The target is a GGDEF domain-containing protein from Vibrio: MDAKHSALKDELTGLYNRRIYNETSFNQAVQGKACSVIAIDGDRIKKINDNLGHSWGDEVIQHIAHSMKDVFRRDDFLIRVGGDEFIVIMPNCSFENANKASEILKRQVTESKVASLGFDVSVSVGVAFKDESESLESVLHKADEKLYEQKAQR

The starting binder is a nanobody, numbered sequentially along its chain: EVQLQASGGGFVQPGGSLRLSCAASGSTFSDDNRGWFRQAPGKEREFVSAIFVSGGVTSYYADSVKGRFTISRDNSKNTVYLQMNSLRAEDTATYYCAPPGAILSLNDDSYWGQGTQVTVSS

Co-folded model of the target and the binder:
């Protein structure tokens, strides 16, 4: 495993970290291309950490990441941006199909069995689409707005 | 190279049943999760069902097939099945199996290979 590749990966989950945004291969797949984006946030992770300890929060974060790897394509960009926050960037994917996958992800996180935890695991999601002319930064902001709206309803 | 092969299609009358199979060929397939998708004539490709086996077995169904179709896996054969009961004319379609993430590629015609034809007609 080469050191540059390891520098792009989050050690807890094996997902990409934010450094992927700087890679040529990422920018060639995303810049000037239509893409769908999902912003993902683990629900109540602070409460889990406060009540059960950080090792359980880490286990929940790993479960979310594993569910993402199950649901999305190998060539999609699965990114942990910090704490319990994740981004999926899907080149050549419609808004409608990204929404369908996000619903499967939410159910998979909740319904797949995780180590003997005494509490439910869930995520909130925000989905957005960019056409070829829209910047990645703009669509990420739209996805964050949708995520915030969903969290406000909880 | 691992490829997923859908089979078991055919002609059936309304109310009848068919069982489709999704088998992996080639080297060992590392991803055991599977999805079923279909395309009716003149329609867009759509999700039908998926099975996830990590962390226990969970199954998902499109609303149009819930209660009539059952997805299952035979661990010994690395084969996933779609049992289709109470078939209706609107189930007529080419059926495909793929990893569940193929739901993100429904609109990409270059992604999809050969499927198996299911025709429901009296």
């Amino acid at each position: 495993m080469d050191a540059k590749h390891s520098a792009l990966k989050d050690e807890l989950t094996g997902l990409y970290n934010r450094r992927i945004y700087n890679e040529t291969s990422f920018n060639q797949a995303v810049q000037g291309k239509a893409c769908s984006v999902i912003a993902i946030d683990g629900d109540r992770i602070k409460k889990i950490n406060d009540n059960l300890g950080h090792s359980w929060g880490d286990e929940v974060i790993q479960h979310i990441a594993h569910s993402m790897k199950d649901v999305f394509r190998r060539d999609d960009f699965l990114i942990r941006v910090g704490g319990d926050e994740f981004i999926v960037i899907m080149p050549n994917c419609s808004f409608e199909n990204a929404n369908k996958a996000s619903e499967i992800l939410k159910r998979q996180v909740t319904e797949s069995k995780v180590a003997s935890l005494g509490f439910d695991v869930s995520v909130s999601v925000g989905v957005a689409f960019k056409d070829e002319s829209e910047s990645l930064e703009s669509v990420l902001h739209k996805a964050d707005e949708k995520l915030y709206e969903q969290k406000a309803q909880r | 190279e691992v490829q997923l092969q859908a089979s078991g299609g055919g002609f059936v009358q309304p109310g009848g049943s068919l069982r489709l199979s999704c088998a992996a060929s080639g080297s060992t397939f590392s991803d055991d999760n599977r999805g079923w998708f279909r395309q009716a004539p003149g329609k867009e490709r759509e999700f039908v069902s998926a099975i996830f086996v990590s962390g226990g077995v969970t199954s998902y169904y499109a609303d149009s097939v819930k209660g009539r179709f059952t997805i299952s896996r035979d661990n010994s054969k690395n084969t996933v099945y779609l049992q289709m009961n109470s078939l209706r004319a609107e189930d007529t379609a080419t059926y495909y199996c793929a990893p569940p993430g193929a739901i993100l590629s429904l609109n990409d015609d270059s992604y999809w290979g050969q499927g198996t034809q299911v025709t429901v007609s009296s």

All binding effects described here are estimated from computed structures, and none has been tested by experiment.

What does Leu104Ala/Ser105Asp do in the binder's CDR3 loop? It is predicted to destabilize the complex. Leu104 lies against target Phe72, Arg73, Met90, Cys93 and Ala101, while alanine reaches only Arg73. Position 105 switches its hydrogen bond from target Arg73 to Asn92, and binder Asn107 loses its bond to target Asn97. These losses probably go uncompensated, and the starting sequence remains the working design.

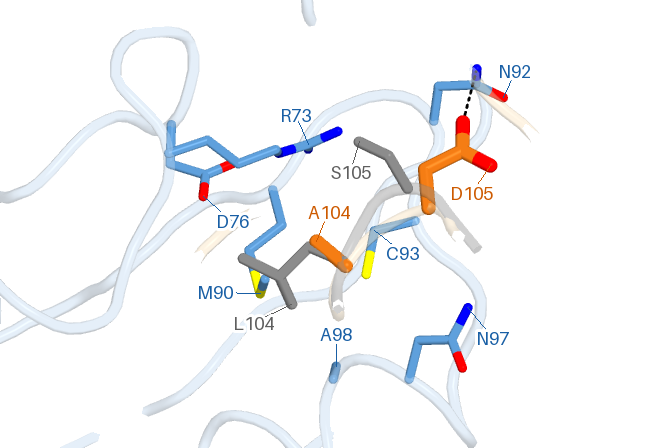
Leu104Ala/Ser105Asp near target Arg73, Met90 and Asn92, with old side chains gray, new ones orange and target residues blue. Throughout, dashed lines are the polar contacts of just the one model drawn; some don't hold up in repeat predictions, and the text doesn't count them.

How does Asn33His/Ser105Gln fare? The variant is expected to be a much weaker binder. Asn33 in CDR1 hydrogen-bonds to target Asp70, and Ser105 to target Arg73. Larger side chains may not suit that spacing, but the variant cannot be placed reliably on the target.

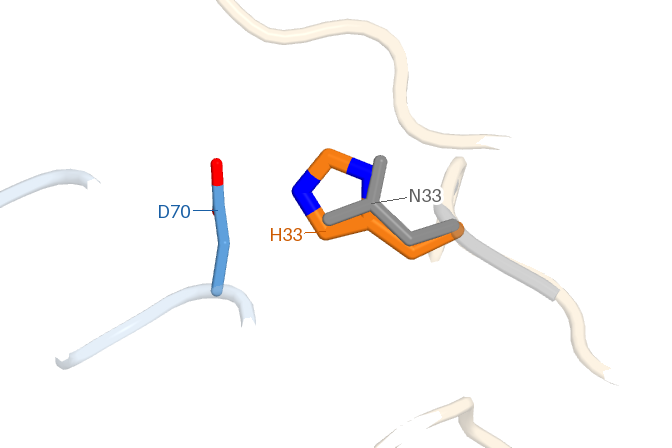
Asn33His beside target Asp70, overlaid on the working design's pose.

What about Asn33Thr/Ser105Glu at the same positions? This pair is computed to be highly unfavorable. Glutamate could in principle pair with target Arg73, while threonine may be too short to reach target Asp70. No dependable arrangement emerges to check either idea.

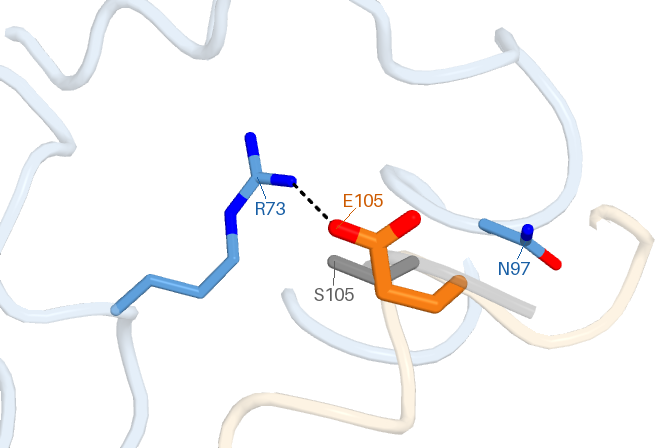
Ser105Glu with target Arg73 and Asn97.

In CDR2, what follows from Phe52Leu/Ser54Ile? It is predicted to destabilize the complex greatly. Phe52 rests on target Asp70, Val71, Ile104 and Gln108, and Ser54 hydrogen-bonds to target His66 and Asp70. Isoleucine has no hydroxyl for those bonds, a plausible cost, although the new contacts are uncertain.

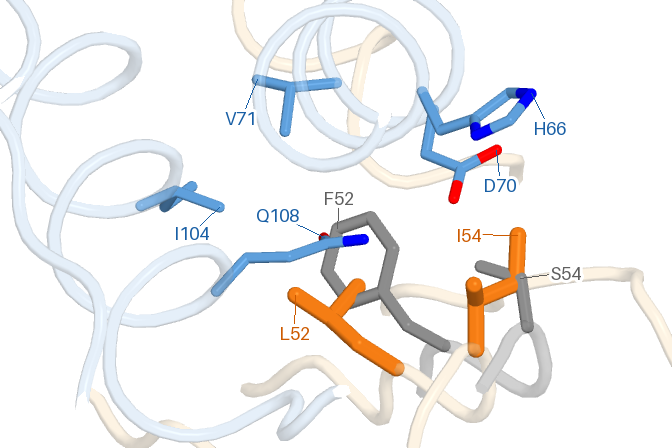
Phe52Leu/Ser54Ile with target His66, Asp70, Val71, Ile104 and Gln108.

How does the binder respond to Asn107Ser/Asp108Tyr in CDR3? A much weaker binder is expected. Asn107 bonds to target Asn97, whereas Asp108 only grazes target Asn92. Shortening one and enlarging the other may disturb the loop, but the variant's position is unresolved.

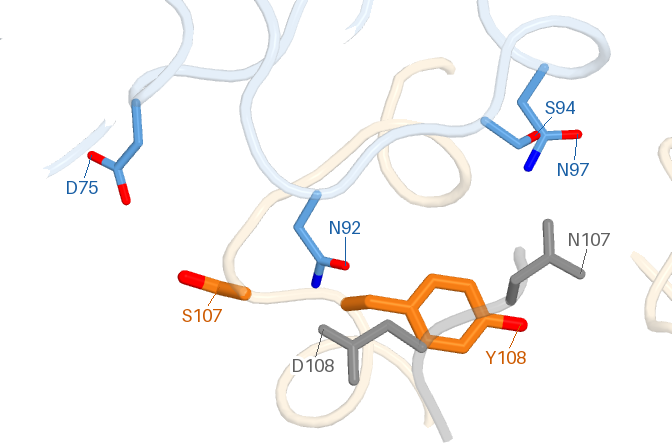
Asn107Ser/Asp108Tyr on the working design's pose, near target Asn92 and Asn97.

What is the effect of Leu104Val/Ser105Tyr? It is computed to be very unfavorable. Valine is shorter than the leucine that reaches target Met90 and Cys93, and tyrosine is far bulkier than the serine bonded to target Arg73. Crowding is possible, though there is no trustworthy structure to confirm it.

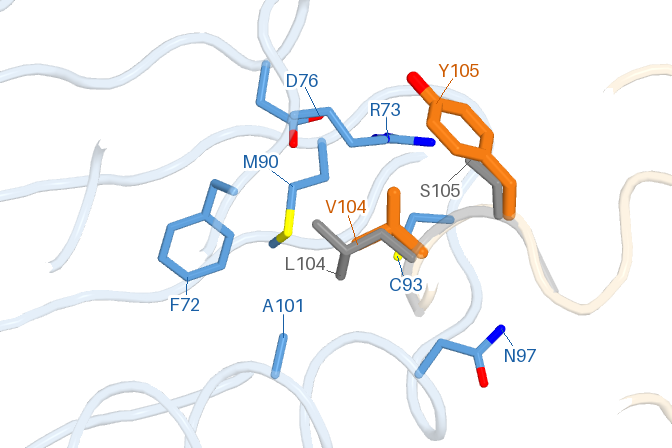
Leu104Val/Ser105Tyr overlaid on the working design's pose, with target Arg73, Met90 and Cys93.

What happens with Ile103Leu/Leu104Ser? The pair is predicted to stabilize the complex, and both replacements enter the working design. Leu103 keeps isoleucine's contacts with target Lys100 and Ala101 and adds Asn97 on the same helix. Ser104 gives up most of leucine's packing but stays against target Arg73 and hydrogen-bonds to target Asp76. Elsewhere, binder Tyr60 gains contact with target Ile104, and binder Asn107 loses its bond to Asn97. The hydroxyl may offer compensation that alanine could not, but its share cannot be separated from that of Leu103.

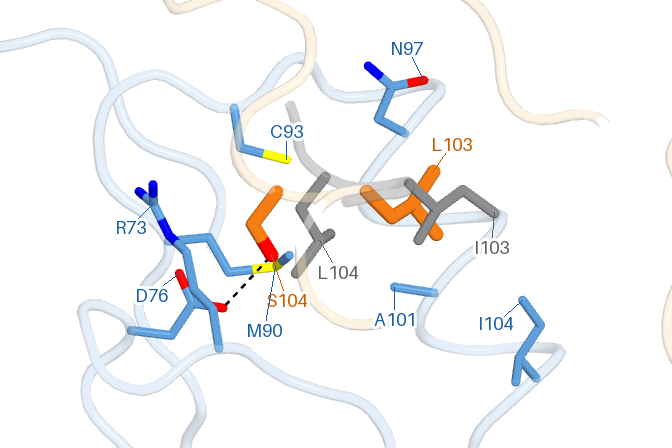
Ile103Leu/Leu104Ser among target Arg73, Asp76, Asn97 and Ala101.

From here, where does Ser104Ile/Asn107Arg lead? The result is expected to be a far weaker binder. Isoleucine cannot keep serine's bond to target Asp76, and arginine adds bulk and charge where Asn107 merely skims target Asn92, Cys93, Ser94 and Asn97. Either could matter, as no clear binding mode is found.

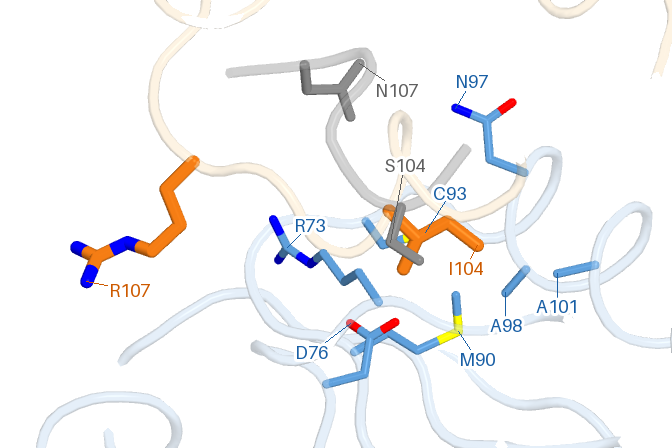
Ser104Ile/Asn107Arg placed on the working design's pose, near target Arg73, Asp76 and Asn97.

How does Gly101Ala/Asn107Ala in CDR3 compare? It is computed to be unfavorable. Ala101 presses against target Phe72 and Arg73, which glycine only brushed, while Ala107 loses asparagine's light contacts. The added packing is not enough, perhaps because the loop benefits from glycine's backbone freedom.

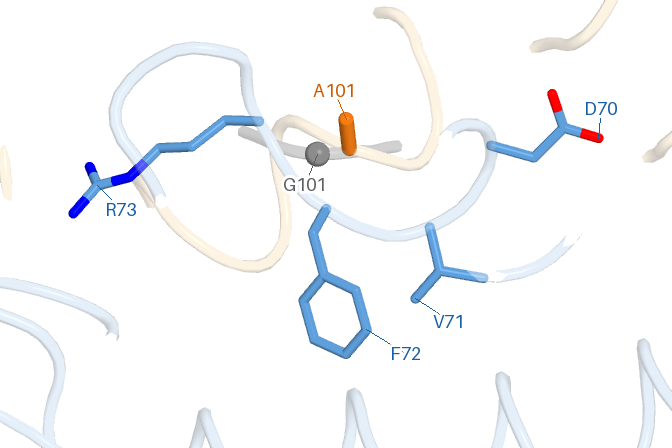
Gly101Ala beside target Val71, Phe72 and Arg73.

What comes of Gly55Arg/Ser105Asp? This variant is expected to be a stronger binder and becomes the working design. Gly55 in CDR2 hardly met target Glu111, Ser112 and Lys113, but arginine extends along target His63 and His66 and hydrogen-bonds to His63. Asp105 exchanges serine's hydrogen bond for packing and a salt bridge with target Arg73. Binder Ser54 also gains a bond to His66. Together these gains seem to outweigh a new approach of like charges, binder Asp108 and target Asp75. Asp105 bonded to target Asn92 in the first trial, so its partner appears to depend on context.

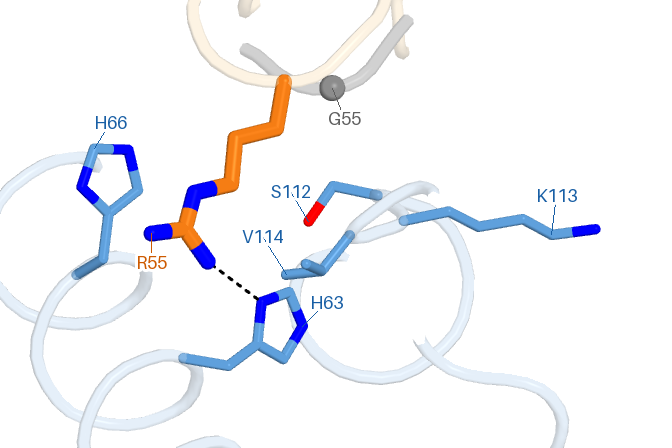
Gly55Arg with target His63, His66 and Lys113.

What does Ala102Lys/Leu103Ile do to the complex? It is predicted to destabilize it. Neither residue at binder position 102 makes a lasting contact. Ile103 keeps target Lys100 and Ala101 but loses Asn97, which binder Leu106 now touches. This fits a preference for leucine's shape at 103, although the lysine may also contribute.

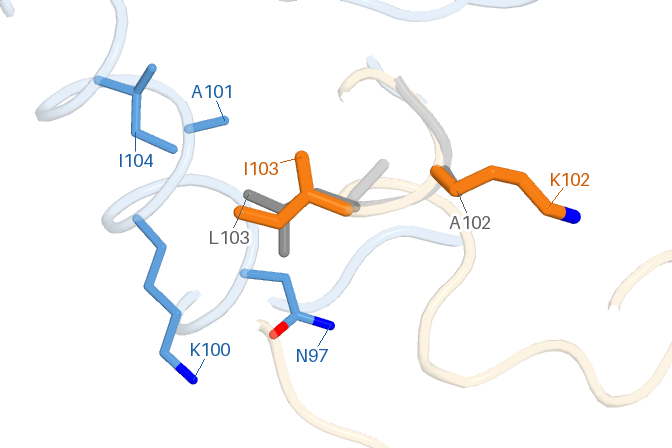
Ala102Lys/Leu103Ile near target Asn97, Lys100 and Ala101.

How does Ser104Leu/Tyr111Val turn out? It is computed to be strongly unfavorable. Leucine nestles against target Phe72, Arg73, Met90 and Cys93 and bonds to Arg73 through its backbone, but the bond to target Asp76 disappears. Val111 lacks tyrosine's faint contact with Arg73, and binder Leu103 and Asp105 stop packing against target Asn97 and Arg73, respectively. Bulk at 104 may displace its neighbors, or Tyr111 may support the loop.

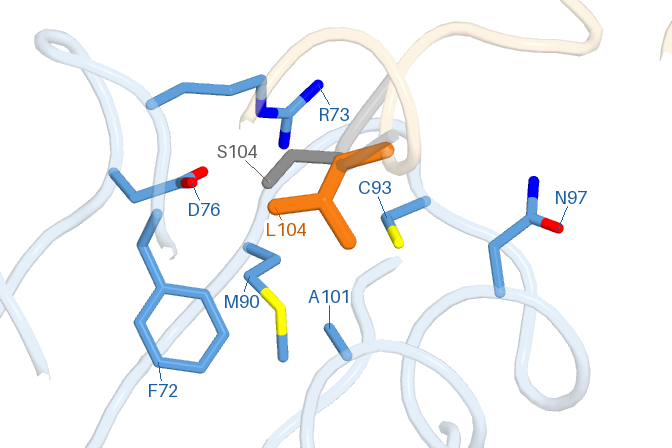
Ser104Leu among target Phe72, Arg73, Asp76, Met90 and Cys93.

What if two aromatic residues become histidine, in Phe52His/Tyr111His? A much weaker binder is expected. A smaller, polar ring replaces the phenylalanine against target Val71 and Ile104, and another replaces the tyrosine at the edge of target Arg73. The modeled placement is too uncertain to show which matters.

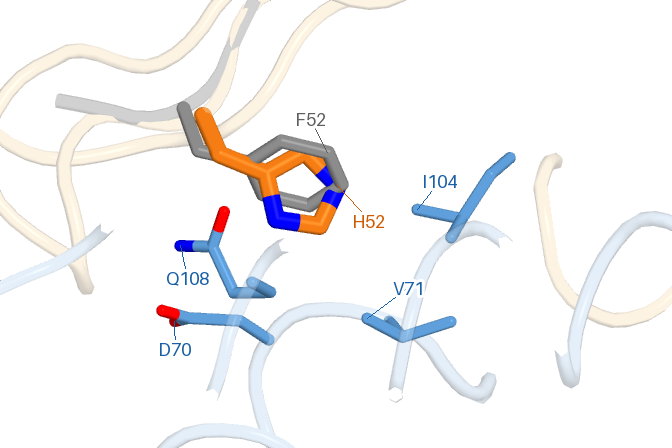
Phe52His overlaid on the working design's pose, with target Asp70, Val71, Ile104 and Gln108.

And Phe52Leu/Ser104Glu? It is predicted to destabilize the complex severely. Position 52 loses its ring, and glutamate could bring negative charge toward target Asp76, serine's bonding partner. Repulsion is a reasonable guess in the absence of a reliable structure.

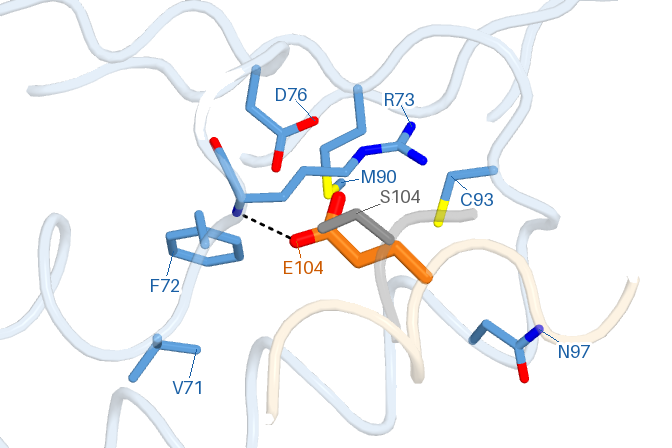
Ser104Glu near target Arg73, Asp76 and Met90.

What results from Phe52Ile/Asp105Ala? The pair is computed to be favorable and joins the working design. Ile52 retains target Asp70 and Gln108 but loses Val71 and Ile104. Ala105 still leans on target Arg73, without the salt bridge. Binder Ser104 trades its packing against Arg73 for a hydrogen bond and settles against target Met90 and Cys93. Binder Asp108 is no longer close to target Asp75, though binder Thr58 loses its bond to target Gln108. Better seating of CDR3 and less repulsion may outweigh the losses, but neither replacement can be credited alone.

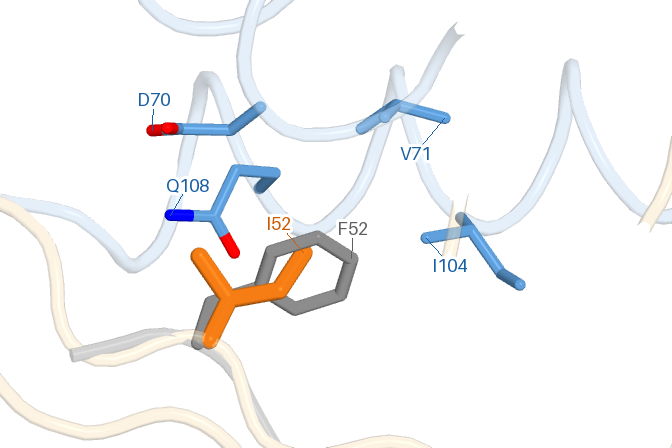
Phe52Ile with target Asp70, Val71, Ile104 and Gln108.

What does Asn33Phe/Ser59Glu bring? The variant is expected to be a far weaker binder. Phe33 scarcely reaches target Asp70, where asparagine made a hydrogen bond. Glu59 loses serine's backbone bond to target Arg107, and binder Leu103 slips off target Asn97. The two missing bonds probably contribute.

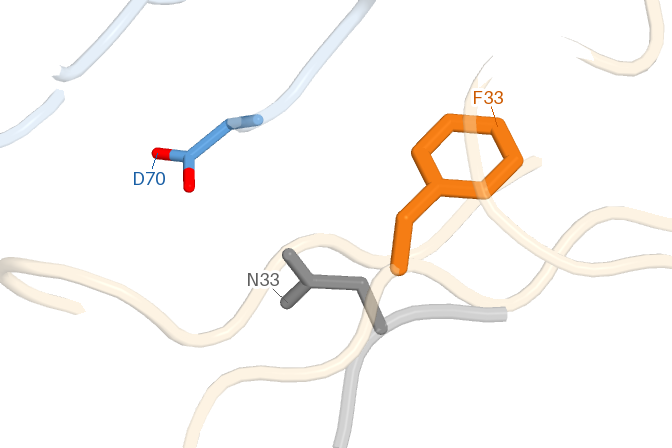
Asn33Phe beside target Asp70.

The best design overall carries Phe52Ile/Gly55Arg/Ile103Leu/Leu104Ser/Ser105Ala and is expected to be a much stronger binder than the starting nanobody: EVQLQASGGGFVQPGGSLRLSCAASGSTFSDDNRGWFRQAPGKEREFVSAIIVSRGVTSYYADSVKGRFTISRDNSKNTVYLQMNSLRAEDTATYYCAPPGALSALNDDSYWGQGTQVTVSS

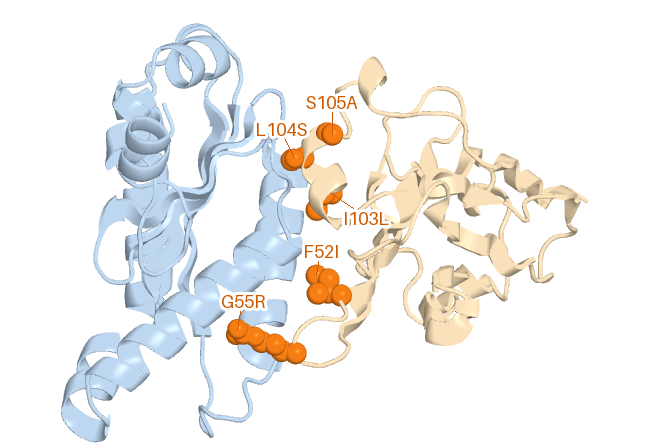
The final complex, with the target pale blue, the binder pale orange and side chains that differ from the start as orange spheres.

Against this target, the predictions favor compact polar residues facing the aspartates: binder Asn33 and Ser54 at target Asp70, and binder Ser104 at target Asp76 and Arg73. Along the helices, they favor a long Arg55 reaching target His63 and His66, an aliphatic Ile52 against target Asp70 and Gln108, and Leu103 against target Asn97, Lys100 and Ala101. The binder's aromatic Phe47 and Tyr60 and the backbone of Ser59 together engage target Ile104, Arg107 and Gln108, while a small alanine suffices at binder position 105.

Because replacements came in pairs, the warnings are tentative. The predictions argue against replacing binder Asn33, Ser54 or Ser104, placing large side chains at 105, or assuming that lightly engaged CDR3 residues such as Gly101, Asn107 and Tyr111 are free to change.